# Shaping a minibinder against a Spirochaetaceae DUF192 protein

The binder covers a mixed surface on its target, a DUF192 domain-containing protein from Spirochaetaceae. The site includes an arginine-bearing helix, parts of several strands, and a long loop where aromatic residues and methionines sit among polar and charged side chains.

Target sequence: MPRILIFLLFLISSCSASDNNFSTIQIGDLTFRVEIAETAESRRQGLMNRKSLPSDEGMLFIFEQEQKMSFWMKNTSIPLSIAYISKAGIIREIYKMKPFSEKTVSSRTSVLYALEVNDGFFERHGIKEGDKVQFSP

Starting binder, 79 residues: MTLEERLRRHFSPLGADFLEALAREGFDVEEVLDSRSLPGLDTEDPEEVFANVRNYYEEFGLGERVARVFRRFIRRRRQ

Co-folded model of the target and the binder:
């Protein structure tokens, strides 16, 4: 029954590993998992309509060019902090963001990445402006 | 509330006026207001407004259209 075996192997192999939208980043001694938002659609959606974010994970937004950008918390219930990160991987700015707020939280500098984490994450791990992010070690 | 009023609530006057000009040219500017990430438009510097909006729309293949609209937009405002 080679068709049935191939079908079962396909189901097993696709069951838990089909989504590779995650990567690992390192800041100082901390290594943690981030969901990657690198397409226009994934960046547009972000963490909207999600009920929670695991305490040891984040979302890394990757843009095609360094630019000044803004984020807000429209349709976003999870209390978050955001780090704006330069092309060189330096955390330039960190802000807290209030759930559901439509007030923009803007970068003052041009950046290539934004990292969203649960509110309090940066403080708990001693992560500050000026720290360097290592992408995908 | 009109689109112009909504844009002025969230962006600088220059940034809001340029997005409104894009809307008149058929861009889906409502999509900007429905997104988690937005172009950085807290500035009255025309070069920054252009660069940030062009970069935002570049991934949709619309960067050159943004450039054409911006050139007309700036030309009209210099009158």
């Amino acid at each position: 029954m080679p068709r049935i075996l191939i079908f079962l192997l396909f189901l097993i192999s696709s069951c838990s590993a089909s989504d590779n939208n995650f990567s690992t980043i390192q800041i100082g001694d901390l290594t943690f998992r981030v969901e990657i938002a690198e397409t226009a659609e994934s960046r547009r959606q972000g963490l909207m309509n999600r009920k929670s974010l695991p305490s040891d994970e984040g979302m890394l937004f990757i843009f095609e060019q360094e630019q000044k950008m803004s984020f807000w918390m429209k349709n976003t219930s999870i209390p978050l902090s955001i780090a704006y990160i330069s092309k060189a991987g330096i955390i330039r700015e960190i802000y807290k963001m209030k759930p559901f707020s439509e007030k923009t939280v803007s970068s003052r500098t041009s950046v290539l990445y934004a990292l969203e984490v649960n509110d309090g994450f940066f403080e708990r791990h001693g992560i500050k402006e000026g720290d360097k992010v290592q992408f995908s070690p | 509330m009109t689109l112009e009023e909504r844009l002025r609530r969230h962006f600088s006057p220059l940034g809001a006026d340029f997005l409104e000009a894009l809307a008149r040219e058929g861009f889906d500017v409502e999509e900007v207001l429905d997104s988690r990430s937005l172009p950085g438009l807290d500035t009255e510097d025309p070069e920054e407004v252009f660069a940030n909006v062009r970069n935002y729309y570049e991934e949709f293949g619309l960067g050159e259209r943004v450039a054409r609209v911006f050139r007309r937009f700036i030309r009209r405002r210099r009158q």

At the start, the binder loop between helices 3 and 4 forms backbone hydrogen bonds with target Arg44, Lys68, Ser70 and Trp72. Helices 1, 3 and 4 add contacts around it. All structures and binding effects here, however plausible, are computed rather than measured. Each mutant is compared with the current lead, initially the starting design.

## 1. Tyrosine in place of Glu59

Binder Glu59, on helix 4, rests against target Ala40 and forms a salt bridge with Arg43, but also lies near the like-charged Glu64. Tyrosine here is predicted to impair binding. Its ring contacts target Thr39, Ala40 and Glu64, which probably does not make up for losing the polar link to Arg43.

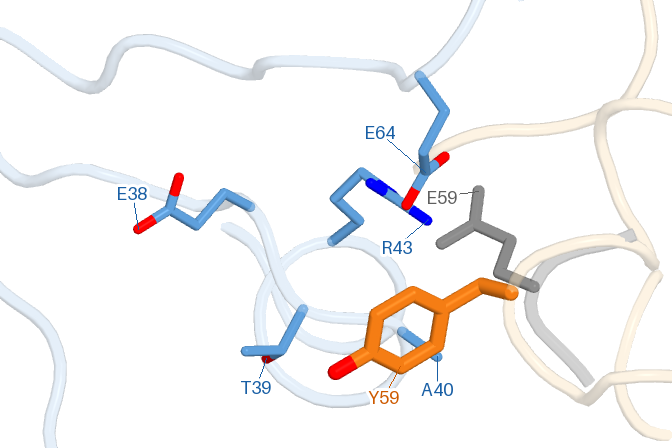
Tyrosine (orange) in place of binder Glu59 (gray), with target residues including Ala40, Arg43 and Glu64 in blue. In every panel, a dashed line is a polar contact in that particular model; the discussion ignores those that don't recur across predictions.

## 2. Asparagine in place of Glu58

The neighboring binder residue, Glu58, only grazes target Gln65. With asparagine, predicted binding is essentially unchanged, and the mutation is not kept. Asn58 finds no stable partner, although binder Glu59 now leans against target Glu64.

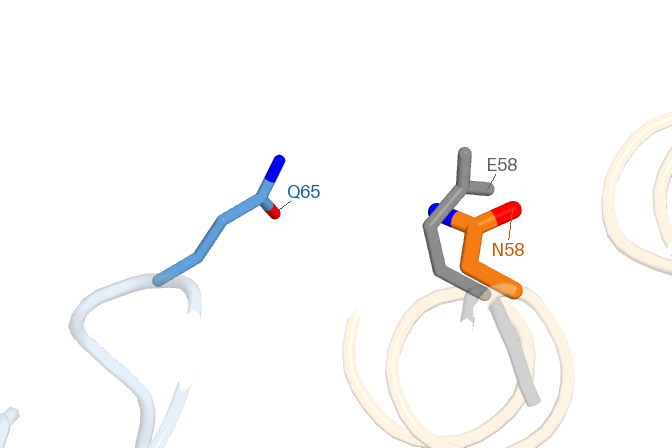
Asparagine in place of binder Glu58, with target Gln65.

## 3. Glutamine in place of Glu59

This mutation keeps the shape of binder Glu59 but removes its charge, next to target Arg43 and Glu64. The mutant comes out ahead in the prediction and becomes the current lead.

Gln59 still touches target Ala40 and hydrogen-bonds to Arg43, while binder Glu31 loses its salt bridge to target Arg44. Tyrosine also removes the charge, so glutamine's likely advantage is that it relieves repulsion from Glu64 while still giving Arg43 a partner.

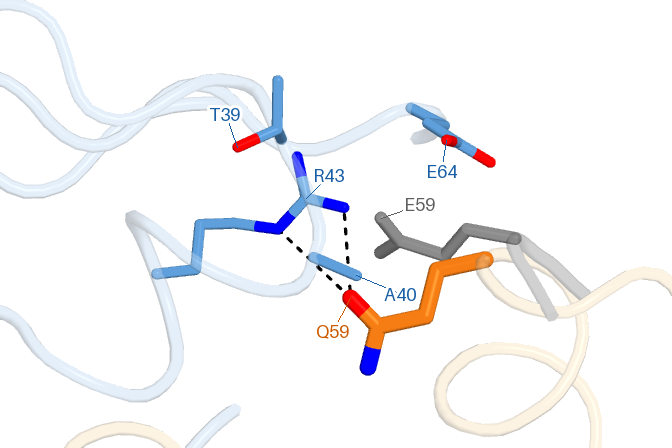
Glutamine in place of binder Glu59, with target Ala40, Arg43 and Glu64.

## 4. Tryptophan in place of Ser35

Ser35, in the binder loop, lies against target Arg44 and hydrogen-bonds through its backbone to Trp72. Tryptophan is predicted to weaken binding greatly.

Both contacts survive, and helix 4 gains hydrogen bonds. However, binder Leu38 leaves target Phe71, binder Glu31 leaves target Arg44, and binder Arg6 approaches the like-charged target Lys74. The bulky ring may shift how the whole binder sits.

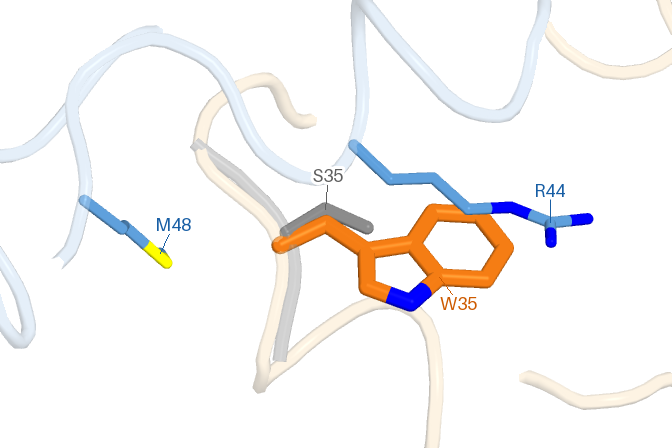
Tryptophan in place of binder Ser35, with target Arg44 and Met48.

## 5. Isoleucine in place of Leu33, glutamate in place of Asp34, phenylalanine in place of Asn55

On binder helix 3, Leu33 holds target Lys74 through its backbone and Asp34 through a salt bridge. Asn55, on helix 4, contacts target Gln67 and hydrogen-bonds to Gln65. This mutant falls far behind in the prediction.

The Lys74 links persist and Ile33 reaches target Trp72, but Phe55 gives up the hydrogen bond and binder Leu38 loses target Phe71. Either loss could matter, and no single mutation can be blamed.

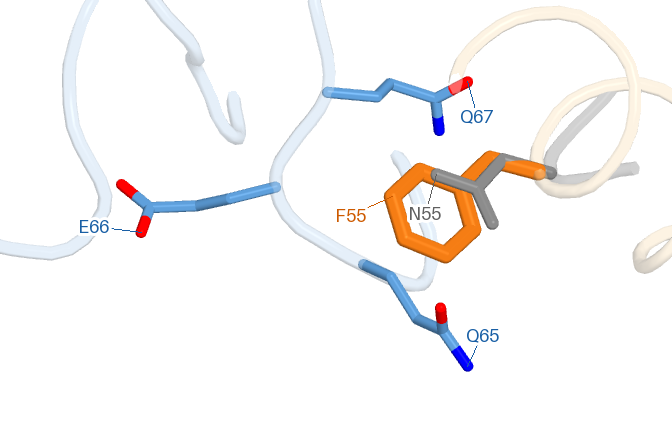
Phenylalanine in place of binder Asn55, with target Gln65, Glu66 and Gln67.

## 6. Alanine in place of Glu31, isoleucine in place of Ser37, asparagine in place of Glu58

Binder Glu31, on helix 3, touches target Arg44. Ser37, in the loop, meets target Phe63 and Phe71, and Glu58 brushes target Glu64 and Gln65. Together the mutations are predicted to improve binding, and all three pass into the current lead.

Ile37 keeps both aromatic contacts and adds target Phe61 and Arg43. Asn58 now hydrogen-bonds to target Gln65, binder Asn55 switches to a backbone bond with that residue, and Ala31 makes no lasting contact. A branched hydrocarbon plausibly suits the cluster of phenylalanines better than serine does, but its contribution is not isolated.

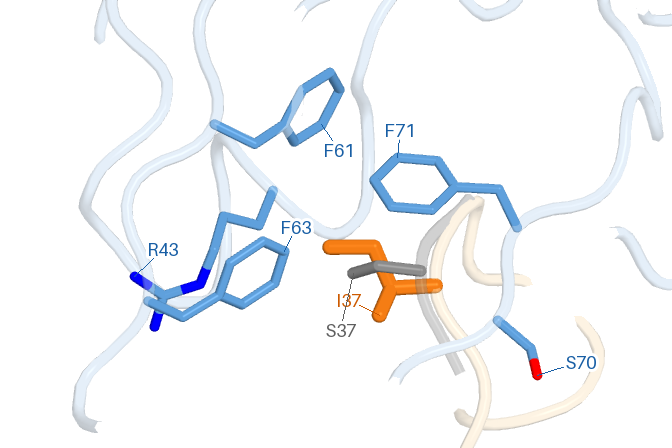
Isoleucine in place of binder Ser37, with target Arg43, Phe61, Phe63 and Phe71.

## 7. Arginine in place of His10, tyrosine in place of Glu48, glutamine in place of Asn58

Binder His10, on helix 1, sits against target Trp72 and Glu102. On helix 4, Glu48 pairs with target Lys68, and Asn58 bonds to target Gln65. The combination is predicted to impair binding severely. The binder can no longer be placed reliably, so there are no new contacts to explain why.

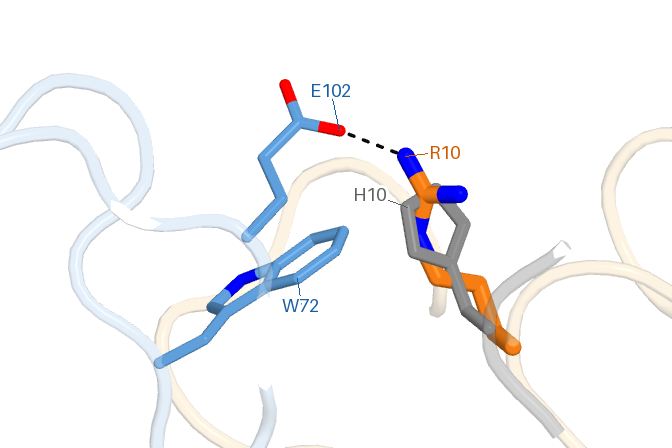
Arginine in place of binder His10, with target Trp72 and Glu102.

## 8. Lysine in place of Asn52

Asn52, on binder helix 4, makes only glancing contact with target Lys68. Lysine puts the mutant far behind in the prediction.

Lys52 has no steady partner, the salt bridge from binder Glu48 to target Lys68 disappears, and binder Leu38 stops packing against target Ser70 and Phe71. A positive charge near Lys68 may unsettle this stretch of the interface.

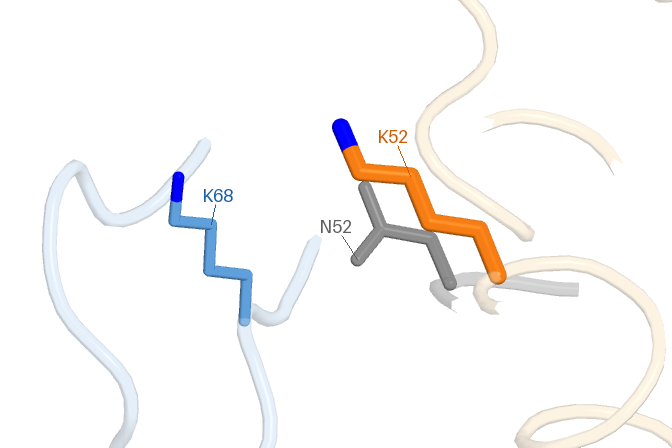
Lysine in place of binder Asn52, with target Lys68.

## 9. Glutamine in place of Arg36, leucine in place of Glu48, glutamate in place of Tyr56

The side chain of binder loop residue Arg36 touches target Met48, bonds to the Trp72 backbone and forms a salt bridge with Glu116. On helix 4, Glu48 pairs with target Lys68 and Tyr56 skims target Gln67. Binding is predicted to weaken sharply.

Gln36 keeps the backbone pairing but offers Glu116 only a neutral hydrogen bond, while Leu48 and Glu56 make no stable contact. Binder Asp34 also loses its salt bridge, and Leu38 some packing. Lost charge pairing is a likely cause, though the mutations' effects cannot be separated.

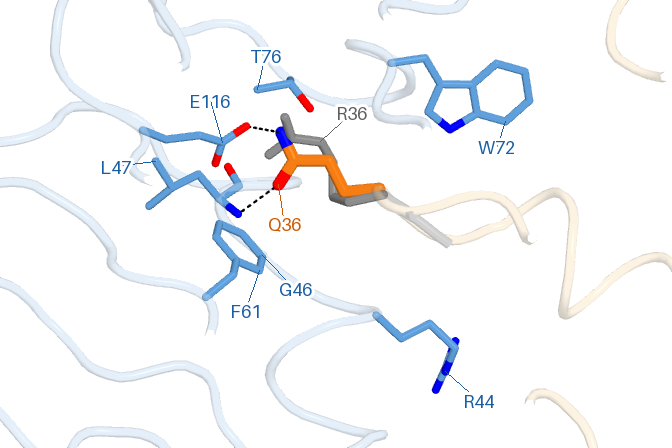
Glutamine in place of binder Arg36, with target Arg44, Leu47, Trp72 and Glu116.

## 10. Alanine in place of Ser35

This mutation removes the hydroxyl from binder Ser35, beside target Arg44. It is predicted to impair binding. Ala35 keeps serine's contacts and binder Asp42 regains a hydrogen bond to target Ser106, yet Leu38 again parts from target Phe71. Bulk alone therefore cannot explain this position, and serine may help set the loop's shape.

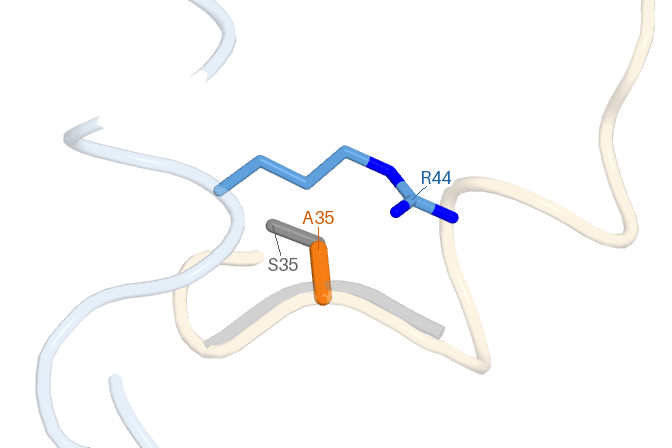
Alanine in place of binder Ser35, with target Arg44.

## 11. Methionine in place of Asn52

Binder Asn52, at the fringe of target Lys68, now becomes a longer, nonpolar residue. The mutant comes out behind in the prediction.

Met52 does lie against Lys68, but binder Leu38 loses its packing with target Ser70 and Phe71, as it does with lysine here. Both long side chains may disturb the loop's seating, with lysine's charge perhaps adding to the cost.

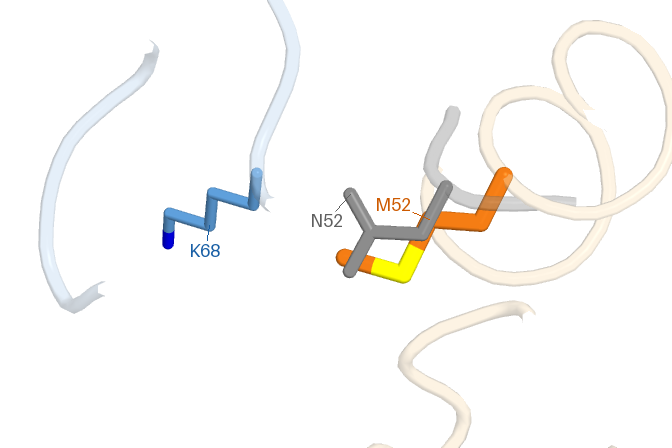
Methionine in place of binder Asn52, with target Lys68.

## 12. Leucine in place of Arg36

Here binder Arg36, the salt-bridge partner of target Glu116, changes alone. Leucine is predicted to weaken binding by a wide margin.

The backbone bonds remain, and Leu36 contacts target Gly46, Phe61, Phe71 and Trp72, while binder Leu38 loses Phe71. Hydrophobic contact apparently cannot replace arginine's salt bridge and its side-chain hydrogen bond to the Trp72 backbone.

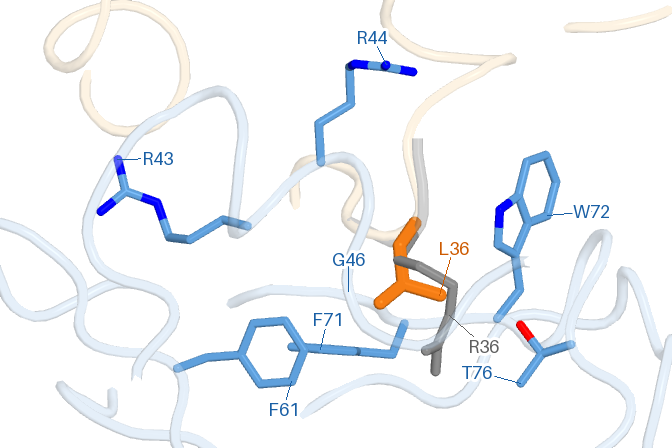
Leucine in place of binder Arg36, with target Gly46, Phe61, Phe71 and Trp72.

## 13. Alanine in place of Gly40

In the current lead, binder loop residue Gly40 has just a faint contact with target Ser70. Adding a methyl group is predicted to strengthen binding, and this mutant becomes the current lead.

The new alanine nestles against target Lys68 and Met69 without costing contacts elsewhere. It probably fills a small gap, and may also stiffen the loop, since alanine allows fewer backbone conformations than glycine.

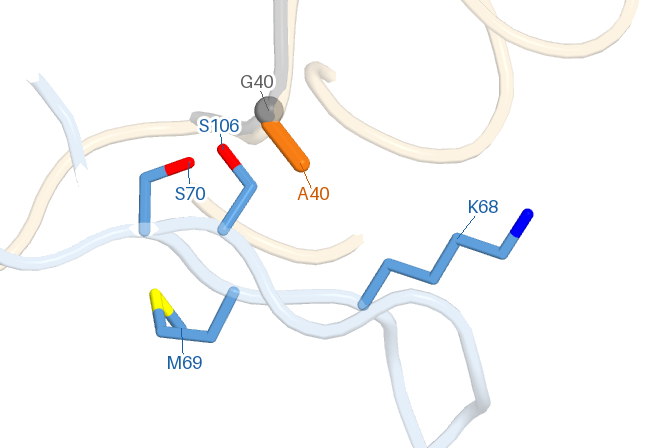
Alanine in place of binder Gly40, with target Lys68, Met69 and Ser70.

## 14. Phenylalanine in place of Asp42

Farther along the binder loop, Asp42 scarcely reaches target Ser106. Phenylalanine comes out about level in the prediction and is not kept. The ring lies against target Ser106 and Arg108, but covering these polar residues seems to offer little net gain.

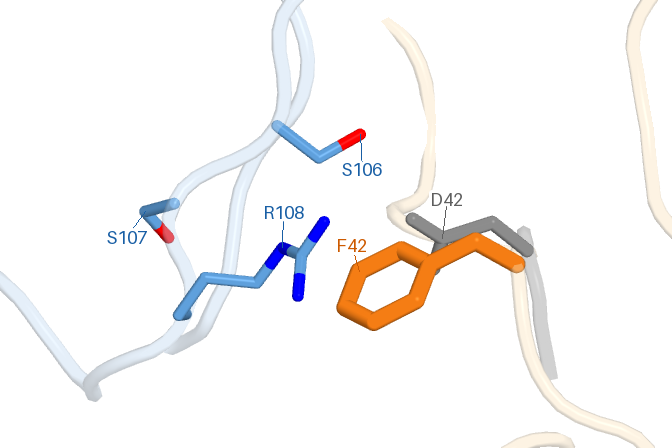
Phenylalanine in place of binder Asp42, with target Ser106, Ser107 and Arg108.

## 15. Valine in place of Asp34, arginine in place of Pro39, threonine in place of Asn55

Binder Asp34 pairs with target Lys74 and bonds through its backbone to Arg44. Pro39, in the loop, lightly touches target Ser70, and Asn55 sits against target Gln65 and Gln67. The mutant lands far behind in the prediction. No dependable bound arrangement emerges, so contacts cannot show which mutation is responsible.

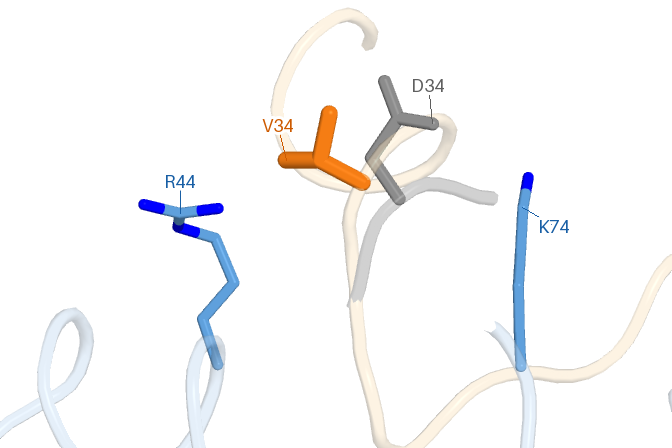
Valine in place of binder Asp34, with target Arg44 and Lys74.

## 16. Proline in place of Ala40

The binder's Ala40 rests on target Lys68 and Met69. Proline leaves predicted binding about the same, so alanine stays. Pro40 makes the same contacts, suggesting that either compact side chain serves. Binder Glu48 loses its salt bridge to Lys68, so that pair may be dispensable here.

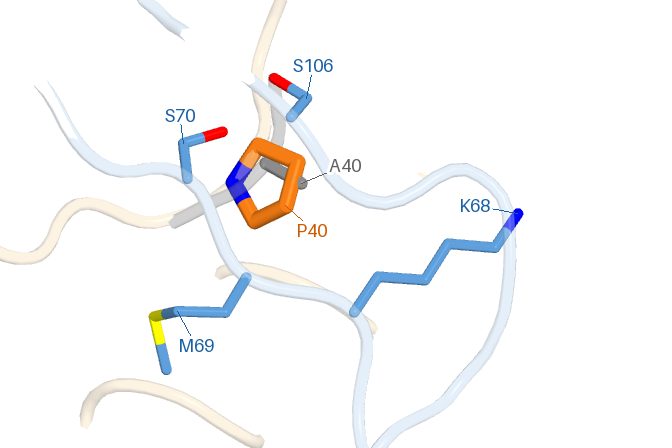
Proline in place of binder Ala40, with target Lys68, Met69 and Ser70.

## 17. Histidine in place of Ser35

Binder Ser35, which contacts target Arg44 and Trp72, now receives a polar ring. Histidine is predicted to weaken binding.

Those contacts hold and binder Leu33 gains Trp72, but Leu38 loses packing with target Ser70 and Phe71, and Gln59 with target Glu64. Tryptophan, alanine and histidine all separate Leu38 from Phe71, which suggests an indirect, structural role for serine.

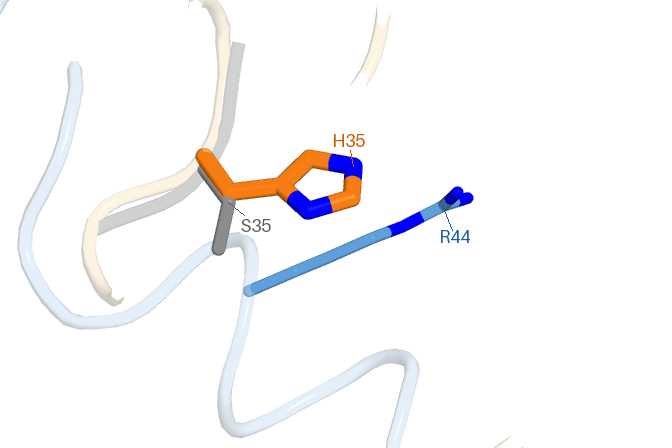
Histidine in place of binder Ser35, with target Arg44.

## 18. Tyrosine in place of Leu38

Binder Leu38 pairs backbone to backbone with target Ser70 and fits against Ser70, Phe71 and Trp72. Tyrosine at this loop position is predicted to impair binding greatly.

Tyr38 gains a hydrogen bond to target Thr104 but loses Phe71, and binder Asn55 and Asn58 lose their bonds to target Gln65. The longer, flat ring probably cannot sit where leucine does.

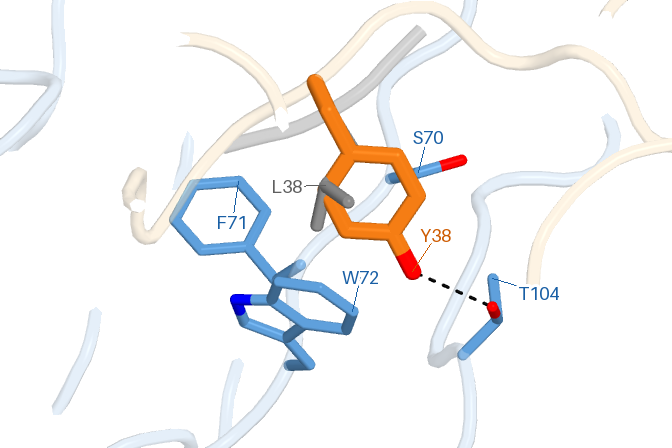
Tyrosine in place of binder Leu38, with target Ser70, Phe71, Trp72 and Thr104.

## The final design and what this target wants

The best design is mutant 13, which comes out far ahead of the start in the prediction. It carries alanine in place of Glu31, isoleucine in place of Ser37, alanine in place of Gly40, asparagine in place of Glu58 and glutamine in place of Glu59.

Final sequence: MTLEERLRRHFSPLGADFLEALAREGFDVEAVLDSRILPALDTEDPEEVFANVRNYYNQFGLGERVARVFRRFIRRRRQ

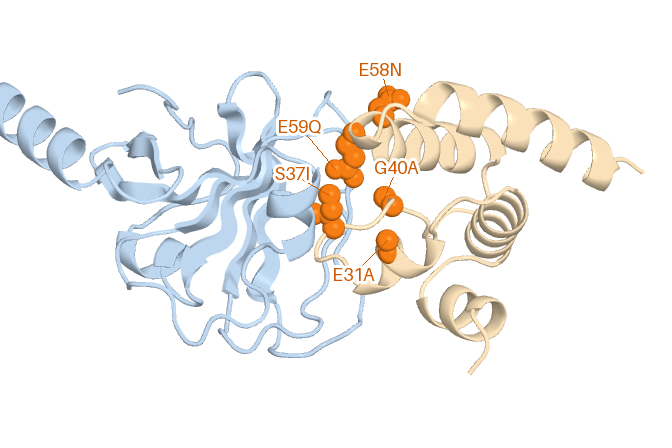
The final complex, with the target pale blue, the binder pale orange and the side chains that differ from the start as orange spheres.

The predictions favor a binder loop that pairs its backbone with target Arg44, Ser70 and Trp72. Along that loop they favor serine at 35, arginine at 36 to meet target Glu116, leucine at 38 against target Phe71 and Trp72, and alanine or proline at 40. Isoleucine at 37 appears to suit the target's phenylalanines, although it is tested only alongside other mutations.

On helix 4, the favored design uses neutral amides: glutamine at 59 between target Arg43 and Glu64, and asparagine at 52. Asparagines at 55 and 58 engage target Gln65, with less evidence for their individual value.

The predictions argue against replacing binder Ser35 or Arg36, placing tyrosine at 38 or 59, or putting lysine or methionine at 52. Above all, they favor keeping binder Leu38 seated on target Phe71: every mutant seen to lose that contact falls behind in predicted binding, whatever it gains elsewhere.